# Two Helices Against an EVE Domain: A Case Study in Interface Chemistry

The target is a bacterial EVE domain-containing protein.

Target sequence: MAIYGIGADWSGENKVDEFVRDEKACIGWWIDDAPSLYKILKQMKIGDIIYVKSSPPGRLIIKAIGFVTNDEPFSYDEEAKEHGIYNCIKVKWIWLGEEDLGKIDDKYNVRNNTIYEEFNPEIQTKIVKMILDKLYS

Starting binder sequence: MDDDLDDEFVEAMKNIFKEFRERMKKSSDEKQLIALVRKFMEKLSEVGEEFRKKKKEEKEEEKK

A model of the two together, with the target as the first chain:
């Protein structure tokens, strides 16, 4: 089981509401332009946690947290499907909001990527605690 | 049908969170909390693999 982060800003258009509404998380780049991101998408499994983030300079802001519910990628739209692009994974979103986790240790500076595995144990712990607090509120 | 499995899976995950709630409240040390979260993630992985198998079986039935 792993925790992943994903950005939802597609060229200035924020996709958080669409991801939440449609129970999905999607990469805005096609595989030819960003093959390494698709490696991350394909490694995700049912039971993994994914969060949507915003990364203004020096900050990590969490917008949504959910569970991966289907680990077979699917196409964002008909155009993607026609080009054989499977850039989405199914997610049940359970935490929605805006929580600033503050400054993050530079050792874990993968957050410039659109999608990444979260290895920072402090962030992992905060994400899990946010889920717990939501479930018991 | 797929929505039903998603709901069942989410409920199973919620139940695992409930099991770990009291242990996480007792953890006053950051290192203890990190270690507990890792054990919790391992438990989630076990449930995820079970539901992955169920979804695989459901897809085989839908092809019929």
């Amino acid at each position: 089981m792993a925790i992943y982060g994903i950005g939802a800003d597609w060229s200035g258009e924020n996709k958080v509401d669409e991801f939440v509404r449609d129970e999905k998380a999607c990469i805005g780049w096609w595989i030819d332009d960003a093959p390494s991101l698709y490696k991350i998408l394909k490694q995700m499994k049912i039971g993994d946690i994914i969060y949507v983030k915003s990364s203004p300079p020096g900050r990590l802001i969490i917008k949504a947290i959910g569970f991966v519910t289907n680990d077979e990628p699917f196409s964002y739209d008909e155009e993607a499907k026609e080009h054989g692009i499977y850039n989405c994974i199914k997610v049940k979103w359970i935490w929605l909001g805006e929580e600033d986790l503050g400054k993050i240790d530079d050792k874990y500076n993968v957050r410039n990527n659109t999608i990444y595995e979260e290895f920072n144990p402090e962030i992992q712990t905060k994400i899990v605690k946010m889920i717990l607090d939501k479930l018991y509120s | 049908m797929d929505d039903d499995l998603d709901d069942e899976f989410v409920e199973a995950m919620k139940n695992i969170f409930k099991e770990f709630r009291e242990r996480m409240k007792k953890s006053s040390d950051e290192k203890q909390l990190i270690a507990l979260v890792r054990k919790f993630m391992e438990k989630l992985s076990e449930v995820g693999e079970e539901f992955r198998k169920k979804k695989k079986e459901e897809k085989e039935e839908e092809k019929k």

Every structure and every binding outcome below is computed from models, not measured at the bench, and should be read as a prediction.

## Trial 1: K18H + F51V + R52L

Against the best design so far, here the starting design, K18H + F51V + R52L is predicted to leave a poorer binder, so none of the three edits is kept. On the binder's helix 1, K18 packs against the target's Y136 and hydrogen-bonds to it through its own backbone. On helix 2, R52 packs on the target's I46 and forms a salt bridge with D71, while F51 has no steady contact. None of the three replacements settles into a reliable position in the model. Leucine cannot replace arginine's charge, which may contribute, but the trial cannot separate the three edits.

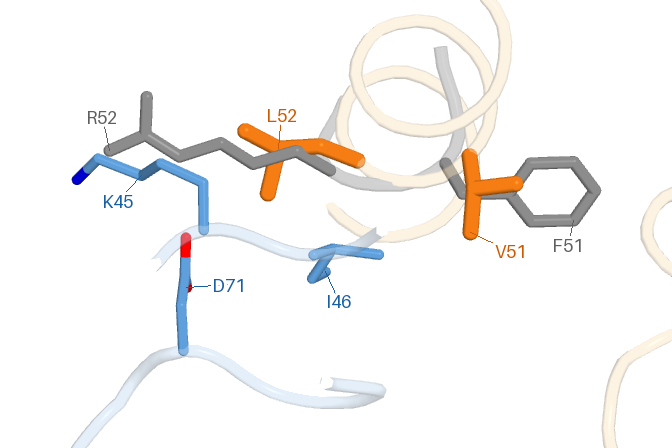
Close-up of R52L and F51V near target residues K45, I46 and D71, with the old side chains gray, the new ones orange and the target's residues blue. Throughout, dashed lines are the polar contacts of just the one model drawn; the text counts only contacts that most of the models share.

## Trial 2: V37T

The V37T variant is predicted to keep the affinity of the best design so far, which stands unchanged. V37, on the binder's helix 2, packs on T125 and V128 of a target helix. T37 keeps both contacts, reaches Q124 as well, and adds a hydrogen bond to T125. Threonine is close to valine in size but carries a hydroxyl group, so it can plausibly keep the packing while gaining a polar contact, with no predicted net benefit.

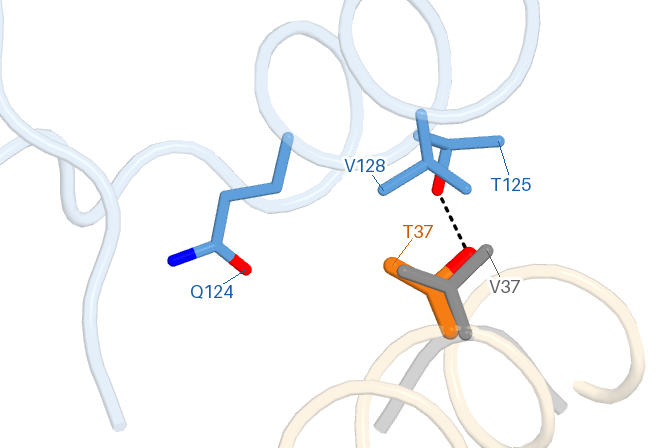
Close-up of V37T with target residues Q124, T125 and V128.

## Trial 3: D6H

Status of D6H: predicted affinity diminished versus the best design so far, and the edit is dropped. D6 lies on the binder's helix 1, where its negative charge forms a salt bridge with the target's K90. The histidine has no well-defined placement in the model. A likely reason is that the edit removes the negative charge facing a lysine without supplying a dependable contact in its place.

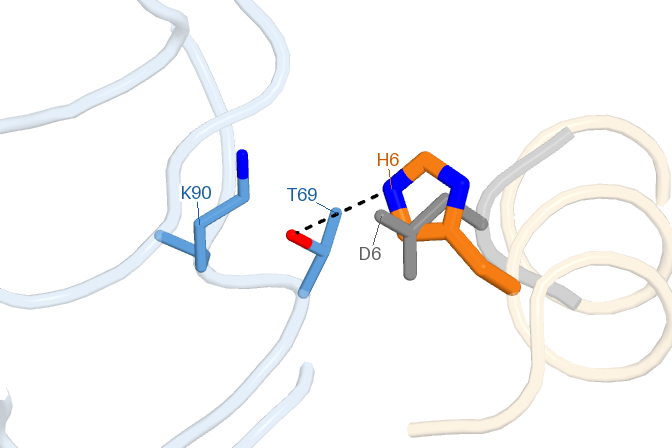
Close-up of D6H with target residues T69 and K90.

## Trial 4: F9L

Against the best design so far, F9L is predicted to leave a better binder, and it is carried forward. F9, on the binder's helix 1, packs on the target's I46, G47, F67 and T69. The smaller L9 keeps only I46 and T69. Elsewhere, the binder's R21 now packs on L132 and its L33 on K129. Leucine preserves the greasy character of the position, but the direct contacts shrink, so they do not by themselves explain the gain.

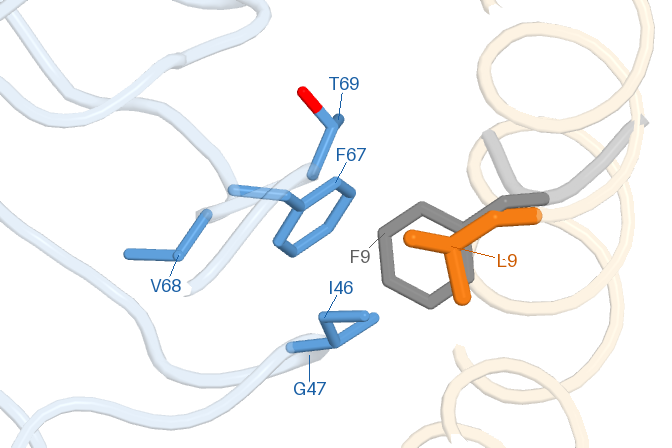
Close-up of F9L with target residues I46, G47, F67, V68 and T69.

## Trial 5: M41K

The M41K variant is predicted to keep the affinity of the best design so far, and M41 stays in place. On the binder's helix 2, M41 packs on the target's M1 and I3. K41 still packs on M1, gives up I3, and forms a hydrogen bond with Q124. The polar contact may offset the lost hydrophobic one, since lysine has a long chain ending in a charge.

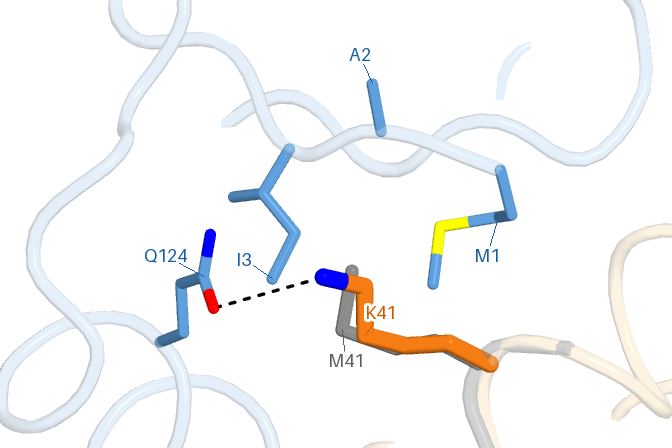
Close-up of M41K with target residues M1, A2, I3 and Q124.

## Trial 6: V37N

Status of V37N: predicted affinity diminished versus the best design so far, which keeps its valine. V37 packs on the target's T125 and V128. N37 makes only glancing contact with Q124 and T125 and loses V128, while the binder's L33 also stops packing on K129. Asparagine is polar throughout its side chain, so it probably makes a poor substitute beside V128; threonine, tried earlier here, keeps that packing.

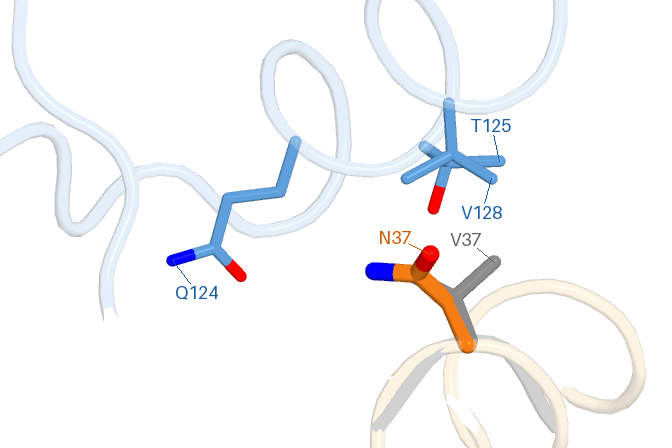
Close-up of V37N with target residues Q124, T125 and V128.

## Trial 7: F17I

Against the best design so far, F17I is predicted to leave a better binder, and the isoleucine is kept. F17, on the binder's helix 1, packs on the target's F67, I131, L132 and L135; in this model I17 packs on I131 alone. The surroundings shift too: the binder's F20 and F40 gain packing on L132 and R21 on L135, while D3 loses its salt bridge with K90, D6 its packing on T69, and K14 its packing on L135. This mixed exchange does not clearly account for the improvement.

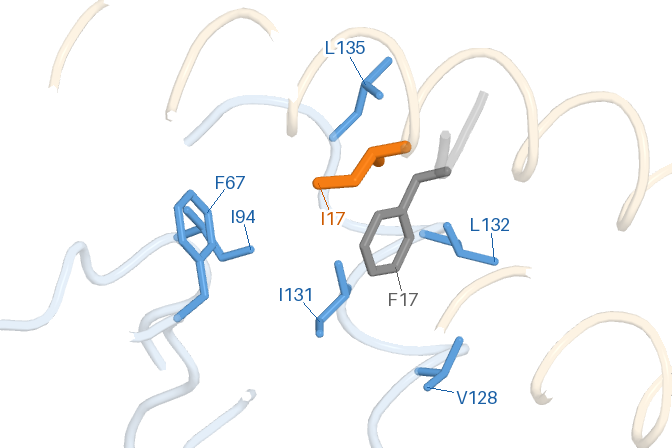
Close-up of F17I with target residues F67, I94, V128, I131, L132 and L135.

## Trial 8: D6V + F40V + K59R

The D6V + F40V + K59R variant is predicted to gain affinity for the target, and all three edits are carried forward. On helix 1, D6 by now only grazes T69 and K90, whereas V6 packs on T69. On helix 2, F40 packs on V128 and L132, but V40 merely brushes V128. R59 preserves the salt bridge that K59 makes with the target's E72, as its positive charge allows. Nearby, K14 and K18 gain packing on L135 and R21 on Y136, while F20 loses L132, R21 loses L135 and M24 loses K129. Credit cannot be assigned to any one edit.

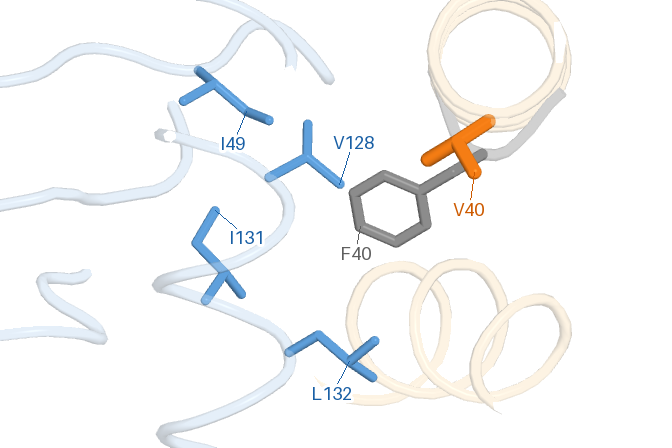
Close-up of F40V with target residues I49, V128, I131 and L132.

## Trial 9: K14R + E30D + L44F

Status of K14R + E30D + L44F: predicted affinity greatly diminished versus the best design so far, and all three are set aside. On helix 1, R14 keeps K14's packing on L135 and adds a hydrogen bond to that residue's backbone. On helix 2, E30 sits near the like-charged E122, and D30 has no steady contact. L44 packs on M1 and I49; F44 trades M1 for F67. Meanwhile V6 gains K92, but L9 loses T69 and V10 loses both F67 and K92. The bulkier phenylalanine may disturb this packing, though the trial does not isolate it.

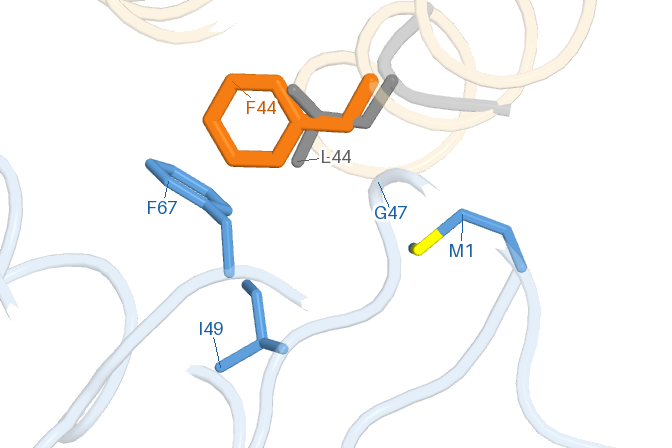
Close-up of L44F with target residues M1, G47, I49 and F67.

## Trial 10: L9E

Against the best design so far, L9E is predicted to leave a much poorer binder, and L9 is retained. This helix 1 leucine packs on the target's I46 and T69. The glutamate finds no trustworthy placement in the model. Putting a negative charge where a hydrophobic side chain had packed against I46 is the probable problem.

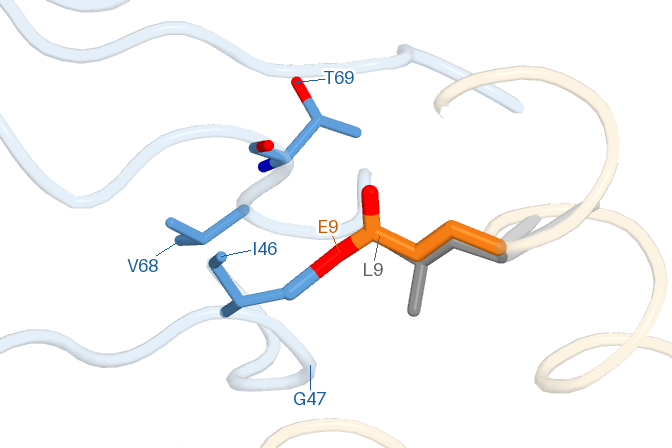
Close-up of L9E with target residues I46, G47, V68 and T69.

## Trial 11: I17V

The I17V variant is predicted to lose affinity for the target, so I17 remains. In the current best design, I17 packs on F67, I131, L132 and L135. V17 holds the last three but loses F67, and the binder's V10 loses F67 as well. V37 gains Q124 and F51 gains I46, apparently without making up the difference. Valine is smaller than isoleucine, which may leave this hydrophobic surface less well covered.

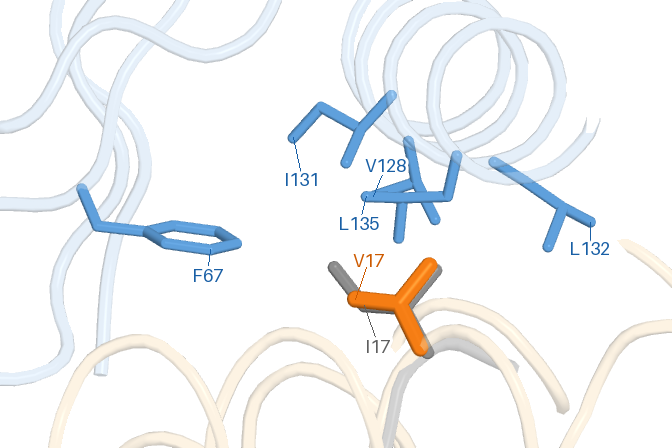
Close-up of I17V with target residues F67, V128, I131, L132 and L135.

## Trial 12: F51V

Status of F51V: predicted affinity diminished versus the best design so far, and F51 stays. This helix 2 phenylalanine only skims the target's I46. V51 actually packs on I46, and the binder's M1 gains packing on T69. The contacts therefore do not explain the loss.

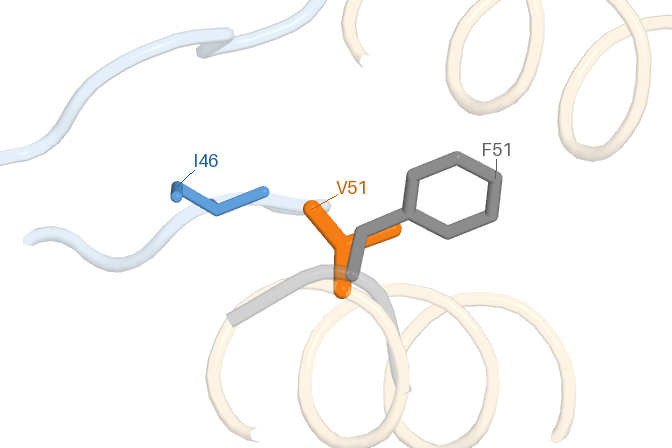
Close-up of F51V with target residue I46.

## Trial 13: I17M + E30M + R59Q

Against the best design so far, I17M + E30M + R59Q is predicted to leave a poorer binder, and none is adopted. M17 keeps all of I17's contacts and adds V128. M30 packs on E122, where E30 had placed a like charge. Q59 replaces R59's salt bridge to E72 with a hydrogen bond. Elsewhere, V10 loses F67 and L44 loses I49. Neutral glutamine cannot match arginine's charge pairing, a possible factor, but the three edits remain entangled.

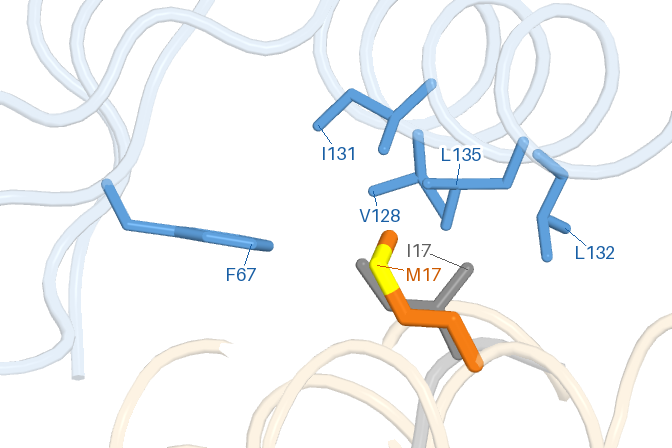
Close-up of I17M with target residues F67, V128, I131, L132 and L135.

## Trial 14: M41F

The M41F variant is predicted to gain affinity for the target, and F41 is carried forward. M41 now packs on the target's M1, A2, I3 and Q124; F41 keeps all but A2. Around it, M24 gains packing on K129, S45 exchanges packing on M1 for a hydrogen bond to its backbone, and K55 gains a salt bridge with D71. L33 loses T125 and L44 loses I49. A broad aromatic ring may suit the hydrophobic M1 and I3, with the new polar contacts perhaps helping.

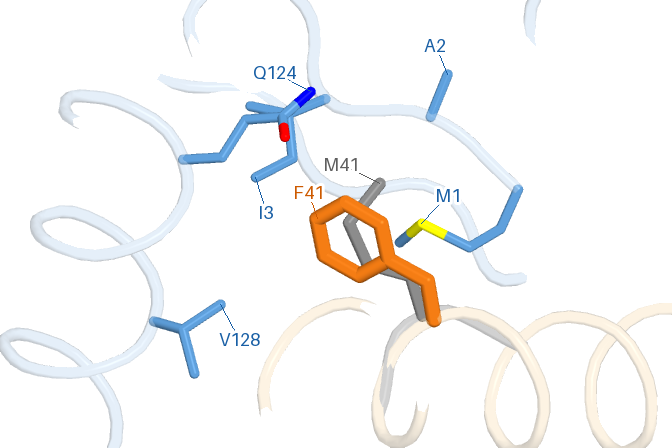
Close-up of M41F with target residues M1, A2, I3, Q124 and V128.

## Trial 15: R52A

Status of R52A: predicted affinity greatly diminished versus the best design so far, which keeps R52. On helix 2, R52 packs on the target's K45 and I46 and hydrogen-bonds to I46's backbone, despite the like charge of K45. A52 only grazes I46 and D71. K55 also loses its hydrogen bond to N70 and its salt bridge with D71, and S45 reverts from its hydrogen bond to packing on M1, while F41 gains V128. Alanine is too short and nonpolar to replace arginine's contacts, the likeliest source of the loss.

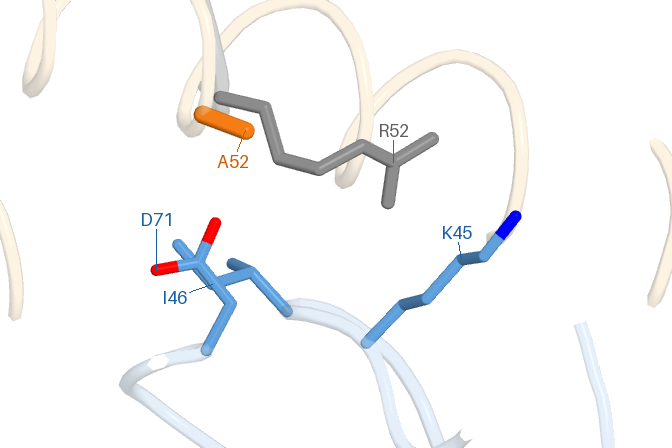
Close-up of R52A with target residues K45, I46 and D71.

## Trial 16: K18R

Against the best design so far, K18R is predicted to leave an essentially unchanged binder, and K18 stays. On helix 1, K18 packs on the target's L135 and Y136; R18 keeps only Y136. Both side chains are long and positively charged, which may be why the exchange costs so little.

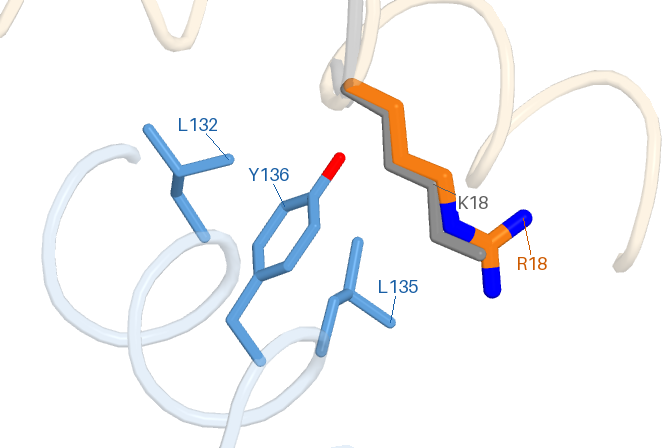
Close-up of K18R with target residues L132, L135 and Y136.

## The final design

The overall best is the design reached with M41F. It carries D6V, F9L, F17I, F40V, M41F and K59R, and is predicted to bind far better than the starting design.

Final binder sequence: MDDDLVDELVEAMKNIIKEFRERMKKSSDEKQLIALVRKVFEKLSEVGEEFRKKKKEEREEEKK

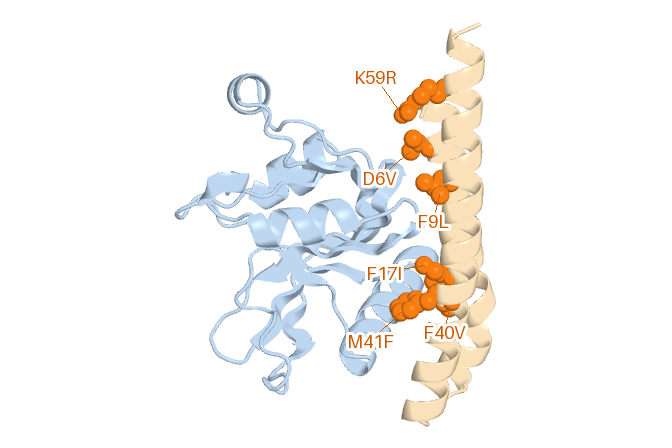
The whole final complex, with the target pale blue, the binder pale orange and the side chains that differ from the start shown as orange spheres.

## What this target wants from a binder

The predictions favor a hydrophobic face on helix 1. Position 9 wants leucine against I46 and T69: phenylalanine ranks lower and glutamate far lower. Position 17 wants isoleucine against F67, I131, L132 and L135; phenylalanine and valine both rank lower, and methionine did so only in company. Valine at position 6 packs on T69, but its benefit was never isolated. Position 18 accepts lysine or arginine beside Y136.

On helix 2, position 37 favors a compact side chain that can pack on T125 and V128, so valine or threonine serves and asparagine does not. Position 41 does best with phenylalanine over M1 and I3, while methionine and lysine rank about level. Position 52 calls for arginine, which packs on I46 and bonds to its backbone; alanine is strongly disfavored. Position 51 favors phenylalanine over valine, for reasons the contacts do not show. A positive charge at position 59 pairs well with E72, though its worth was never tested alone.

What to avoid, then, is charge at position 9, trimming at positions 17 and 52, and a fully polar side chain at position 37. Phenylalanine at position 44 also deserves caution, since it appeared only within a strongly disfavored combination.